Scientist: The binder covers a patch of strands and loops on an archaeal TNase-like domain-containing protein.

The target sequence is MDGDTIVISDERVRLVGIDTPELHPTPEPGALEAKQFVEELCFGKEVGLDVDDLEPKDKYGRTLAIVYVNMDNSWVNLNAELLRVGLAEILYIPPSEFNPYRWLESEN

The starting binder, a 77-residue minibinder, is QPENTVLAVVHVEAPPREIGGRRFRMYSNKRMWLARNATTAELTRQVRRAFPDLDVIGVVIKVRGRVVLKFPMPRRQ

Backbone model:
């Protein structure tokens, strides 16, 4: 798994609208950091998936979604957090109901 | 350390919930000590006790990162 593909329960989830460095076959710079960031934020937390209504699954069967993590009664958009901390880049592929450029405009 | 138990990560799914006008598929997880030969009925009771604020509909139990059990929750009320 890399930082933009995670397993929640037994479901493979692709973080829609972003791209992290590739972990395999050899980790690109930042790949391990992105993976670790996602794992640390999600473990033991309540998580909500907002599945892309226009393209719910990709051709590999991964669920395309925004992942929200509940941190101290506040829902944090994980896809956007990876962009904010510099561990992911925008990857906007229509059709999608989500526009990741809007996440950059919504500073706190 | 508890005898006859194993440390697991219990992943649960709950029905979608509306937050800020959008519907989210809901998940949570907890690290739990589980009896090695717990029945599904016993596990059901433990899961409901561990996640009292969620209407759990599905359970995936992992030990050392591997799925060892997956089951739907029985409906109630």
């Amino acid at each position: 798994m890399d930082g933009d593909t995670i397993v929640i329960s037994d479901e493979r989830v692709r973080l829609v609208g972003i791209d992290t460095p590739e972990l395999h076959p050899t980790p690109e710079p930042g790949a391990l950091e992105a993976k670790q960031f996602v794992e640390e934020l999600c473990f033991g937390k309540e998580v909500g998936l907002d599945v892309d209504d226009l393209e719910p699954k990709d051709k590999y069967g991964r669920t395309l979604a925004i992942v929200y993590v509940n941190m101290d009664n506040s829902w944090v958009n994980l896809n956007a957090e990876l962009l904010r901390v510099g561990l992911a880049e925008i990857l906007y592929i229509p059709p999608s109901e989500f526009n990741p450029y809007r996440w950059l405009e919504s500073e706190n | 350390q508890p005898e006859n138990t194993v440390l697991a990560v219990v992943h649960v799914e709950a029905p979608p919930r509306e937050i800020g006008g959008r519907r989210f598929r809901m998940y949570s997880n907890k690290r739990m000590w589980l009896a090695r030969n717990a029945t599904t009925a016993e596990l059901t009771r433990q899961v409901r006790r561990a996640f009292p604020d969620l209407d759990v509909i599905g359970v995936v139990i992992k030990v050392r990162g591997r799925v060892v059990l997956k089951f739907p929750m029985p409906r109630r009320q």

How do they meet?

Colleague: The binder's third strand pairs with the target's backbone at V47 and L49, while its other strands reach the loops around S9 and F43. Every structure and binding effect here is computed, and none is measured.

Scientist: With that as the working design, does the binder mutation M26S strengthen its predicted hold?

Colleague: No, predicted binding gets much weaker. M26, on the third strand, lies against the target's E46 and W75, and with serine no reliable complex emerges. A short, polar side chain probably cannot replace methionine's long, greasy contact with tryptophan.

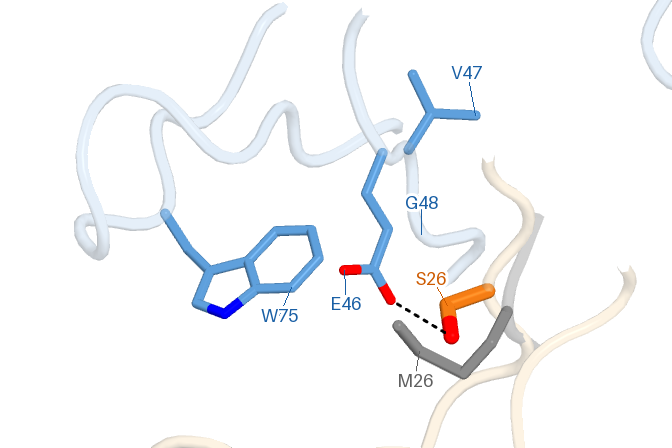
M26S near target E46 and W75, with the old side chain gray, the new one orange and target residues blue. Dashes in these pictures mark polar contacts in a single prediction; the discussion ignores those that don't recur across predictions.

Scientist: Does the V9I design bind less well in the model than the working design?

Colleague: Yes, far less well. V9, on the first strand, touches the target's F43. Isoleucine is just one carbon larger, yet the binder's placement becomes uncertain. Space may be tight there.

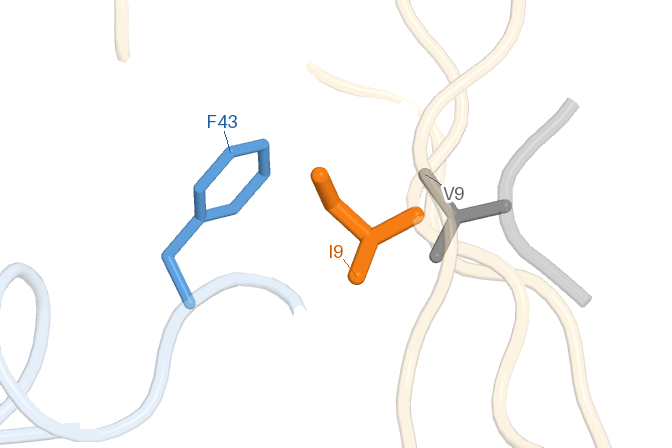
V9I beside target F43.

Scientist: Is the target expected to be bound less tightly after N29R?

Colleague: Yes, less tightly. The third strand's N29 rests on the target's G44 and hydrogen bonds to its backbone. Arginine gives that up to lean on F43, and binder V60 loses touch with target D10. It seems too long for this close backbone contact.

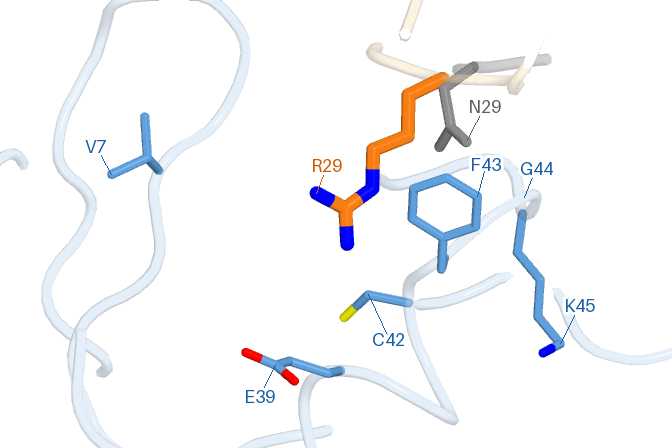
N29R with target C42, F43, G44 and K45.

Scientist: Does N29Y improve the modelled grip?

Colleague: No, it weakens greatly, with no dependable binding position. A bulky ring probably cannot nestle against the target's G44 as asparagine does.

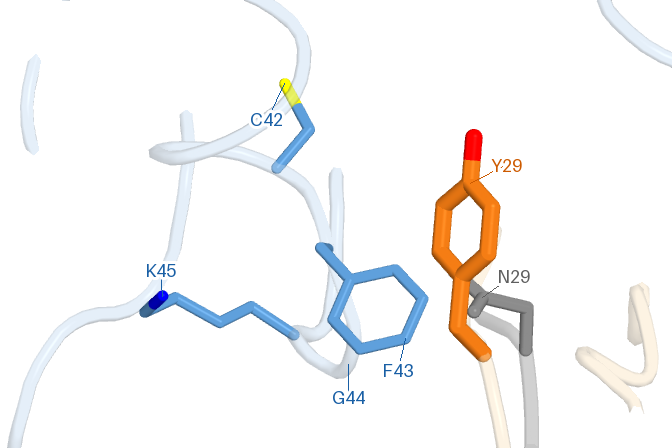
N29Y near target C42 through K45.

Scientist: Is the R25P design predicted to bind less well?

Colleague: Yes, much less well, and its placement is unresolved. R25 forms a salt bridge with the target's E11, touches V51 and shares a backbone hydrogen bond with L49. Proline lacks a backbone NH and fits strands poorly, so it likely disrupts the pairing.

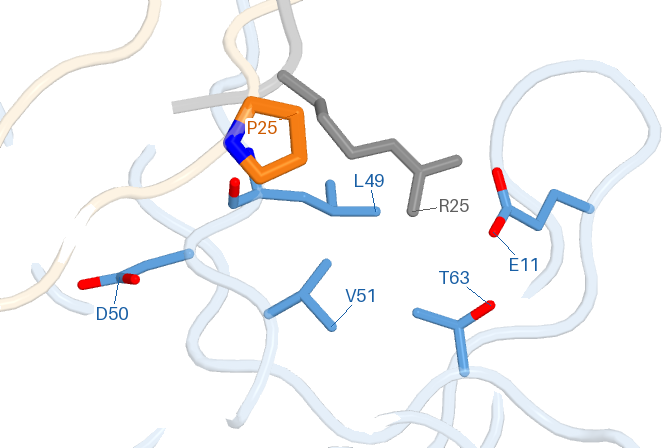
R25P laid onto the earlier design's pose, near target E11, L49 and V51.

Scientist: Will predicted binding be looser after V60L?

Colleague: Yes, far looser. V60, on the fourth strand, sits against the target's D10, and leucine yields no trustworthy arrangement. That contact hardly explains so large a drop, though valine's branching generally suits strands better.

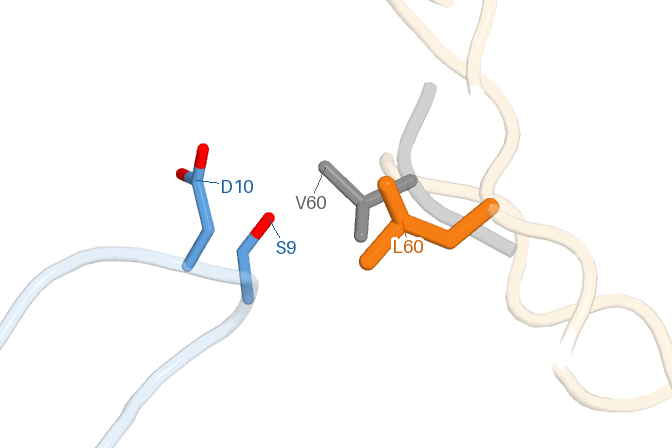
V60L laid onto the earlier design's pose, beside target S9 and D10.

Scientist: Does R31Y strengthen the computed interaction?

Colleague: No, it gets much weaker. R31, on the third strand, lies against the target's F43. Pairing aromatic rings sounds attractive, but the model cannot settle on a complex. Perhaps the rigid ring fits less easily than arginine's flexible chain.

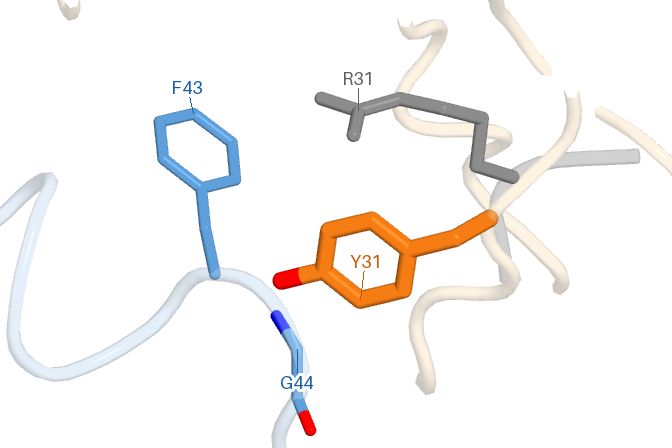
R31Y near target F43 and G44.

Scientist: Does the R22H design bind less well, by prediction?

Colleague: No, about as well. R22, on the third strand, forms salt bridges with the target's D50 and E97, while histidine makes a hydrogen bond to D50. Those charge pairs appear dispensable, perhaps because water competes for them. Without a gain, the working design keeps R22.

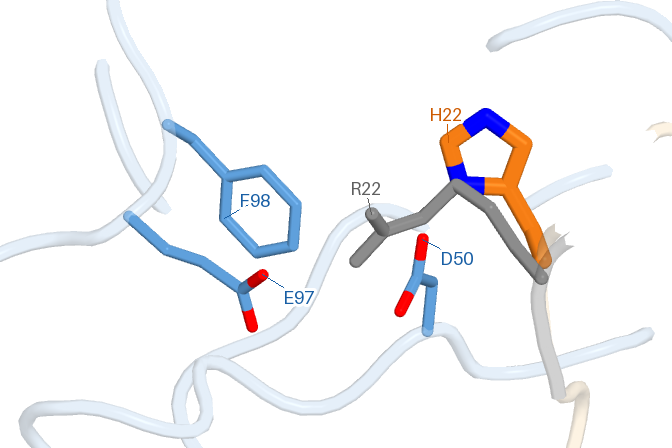
R22H with target D50, E97 and F98.

Scientist: Is the target held less tightly in the model after H11L?

Colleague: Yes, far less tightly, with no convincing docking. H11, on the first strand, contacts the target's S9. That polar loop may prefer histidine's flat, polar ring to leucine, although the contact alone doesn't establish why.

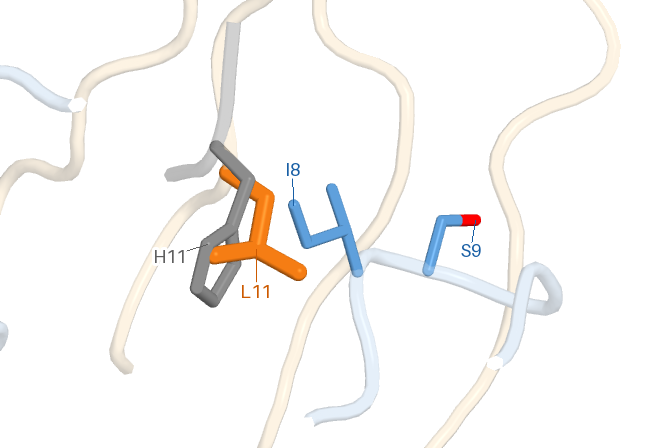
H11L beside target I8 and S9.

Scientist: Does N29G strengthen predicted binding?

Colleague: No, it weakens it. Glycine only grazes the target's G44 and K45, the hydrogen bond to G44 disappears, and binder M26 loses contact with target E46. Since arginine and tyrosine also do worse, small size alone seems insufficient. Asparagine's compact amide probably matters.

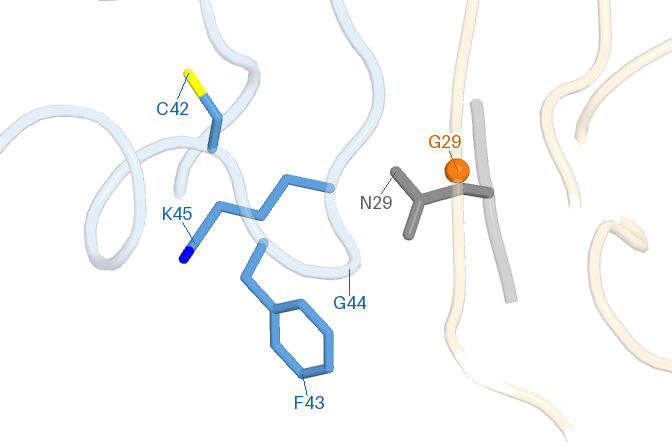
N29G near target G44 and K45.

Scientist: Is the R31K design expected to bind less well?

Colleague: No, roughly as well. Lysine rests on the target's F43 as arginine does, suggesting that their shared carbon chain supplies the contact. The working design is still the starting sequence.

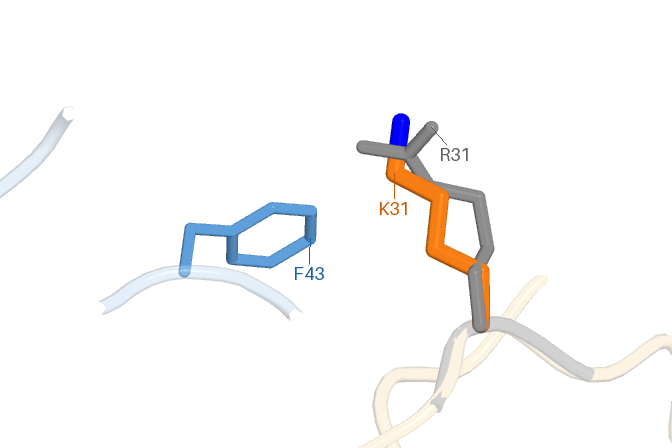
R31K beside target F43.

Scientist: Will the modelled hold be looser after R25Y?

Colleague: No, tighter, and this becomes the working design. Tyrosine keeps the backbone bond to the target's L49 and the contact with V51. The salt bridge to target E11 goes, as does binder Y27's hydrogen bond to E11, but binder N29 gains one to the backbone of target C42. A strand-friendly ring beside valine may be worth more than the charge pair.

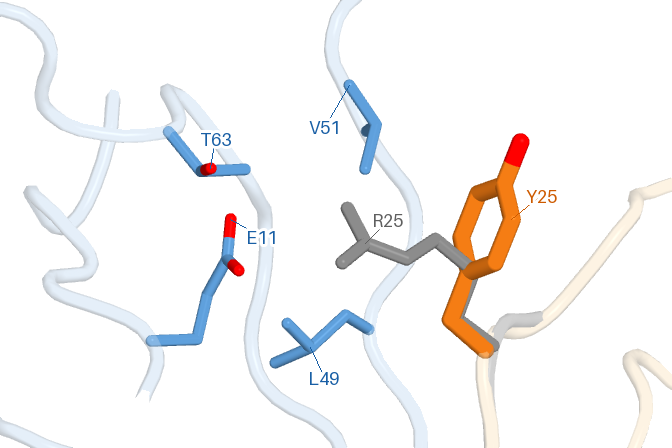
R25Y with target E11, L49 and V51.

Scientist: Does adding R31L strengthen the predicted hold?

Colleague: Yes, it does, so L31 joins Y25 in the working design. Leucine keeps the contact with the target's F43, plausibly offering a good nonpolar surface without a charge or rigid ring. Binder N29 gains a hydrogen bond to the backbone of target K45, although binder I19 and F24 lose contact with target W75 and G48, respectively.

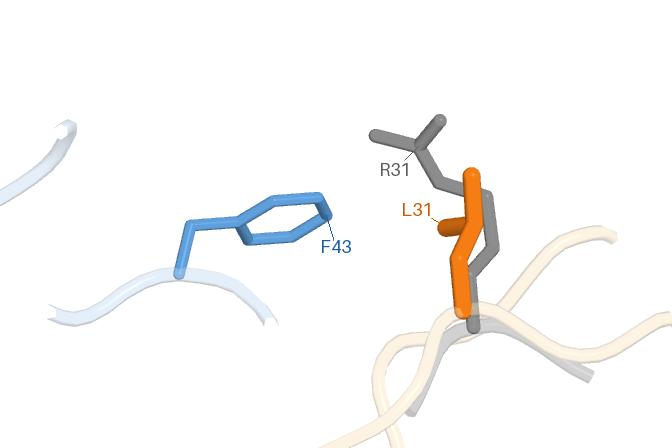
R31L beside target F43.

Scientist: Does the K70Y design bind less well in the model than that one?

Colleague: Yes, far less well. K70, on the fifth strand, forms a salt bridge with the target's D10. Uncharged tyrosine cannot, and the binder has no reliable placement. Lost charge or added bulk could be responsible.

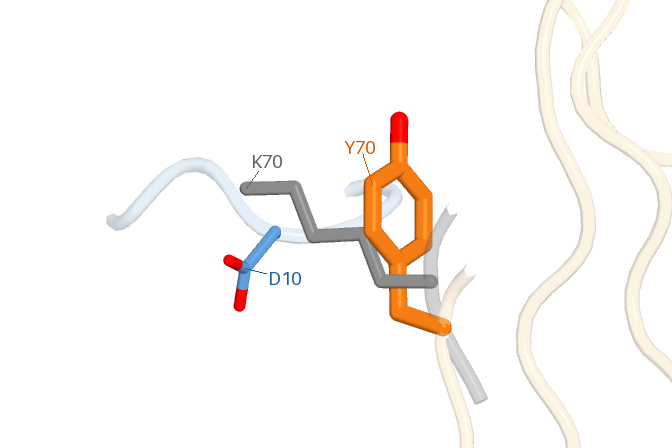
K70Y laid onto the earlier design's pose, beside target D10.

Scientist: Is the target predicted to be bound less tightly after Y25R?

Colleague: Yes, much less tightly. Tyrosine's contacts with the target's L49 and V51 give way to an unresolved complex. The starting design tolerates arginine here, and this one differs from it only by L31, so leucine's benefit appears to depend on Y25. The contacts don't explain that dependence. Y25 stays.

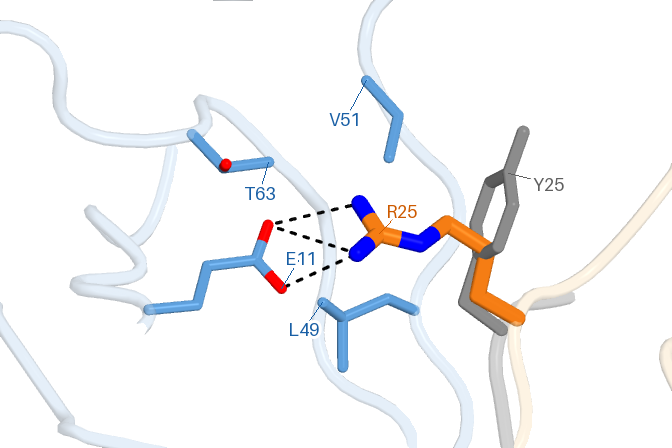
Y25R near target E11, L49 and V51.

Scientist: Does K70Q strengthen computed binding?

Colleague: No, it becomes much weaker, again without a credible complex. Glutamine is slender and polar but cannot form lysine's salt bridge to the target's D10. Taken with tyrosine, that points to charge more than bulk, so K70 remains.

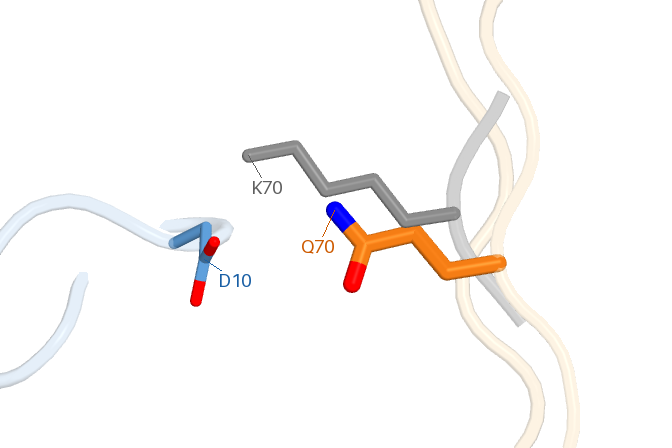
K70Q laid onto the earlier design's pose, beside target D10.

Scientist: Is the F24L design expected to bind less well than the working design?

Colleague: No, better, and the mutation is kept. F24, on the third strand, touches the target's D50 and Y68, and leucine holds both while regaining G48. Binder I19 returns to target W75, and binder R22 trades its D50 salt bridge for packing and a hydrogen bond with target Y68. The smaller side chain probably lets its neighbors settle closer.

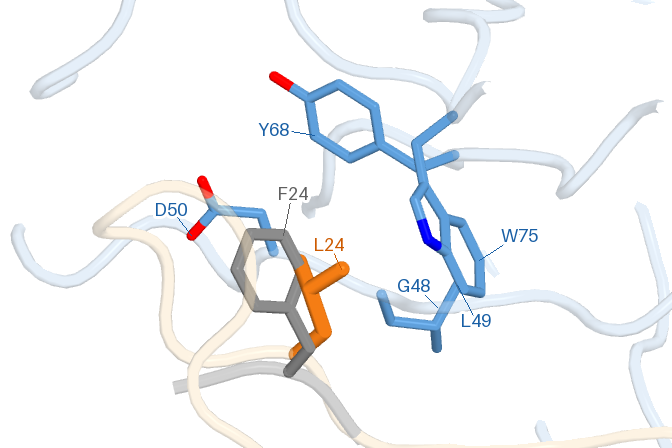
F24L with target G48, D50, Y68 and W75.

Scientist: Which design is best overall?

Colleague: The one combining F24L, R25Y and R31L. It is predicted to bind far better than the start, with a confidently modelled interface.

Its sequence is QPENTVLAVVHVEAPPREIGGRRLYMYSNKLMWLARNATTAELTRQVRRAFPDLDVIGVVIKVRGRVVLKFPMPRRQ

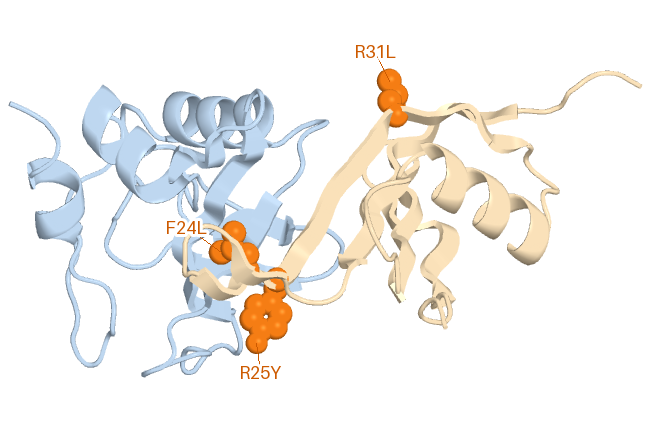
The final complex, with the target pale blue, the binder pale orange and the side chains at 24, 25 and 31 as orange spheres.

Scientist: So what does this target want from a binder?

Colleague: The predictions favor a third strand that pairs through Y25 and Y27 with the target's L49 and V47 and carries mostly hydrophobic side chains. That means leucine at 24 against target Y68, tyrosine at 25 against V51, methionine at 26 against W75, and leucine at 31 against F43, provided Y25 is present.

They also favor particular polar partners: a compact amide at binder position 29 for the target backbone at C42, G44 and K45, histidine at 11 beside S9, and a positive charge at 70 for D10. Salt bridges from binder positions 22 and 25 look expendable. They disfavor proline in the paired strand, serine at 26, enlarging the valines at 9 and 60, replacing N29, tyrosine at 31 at least alongside R25, and neutralizing K70.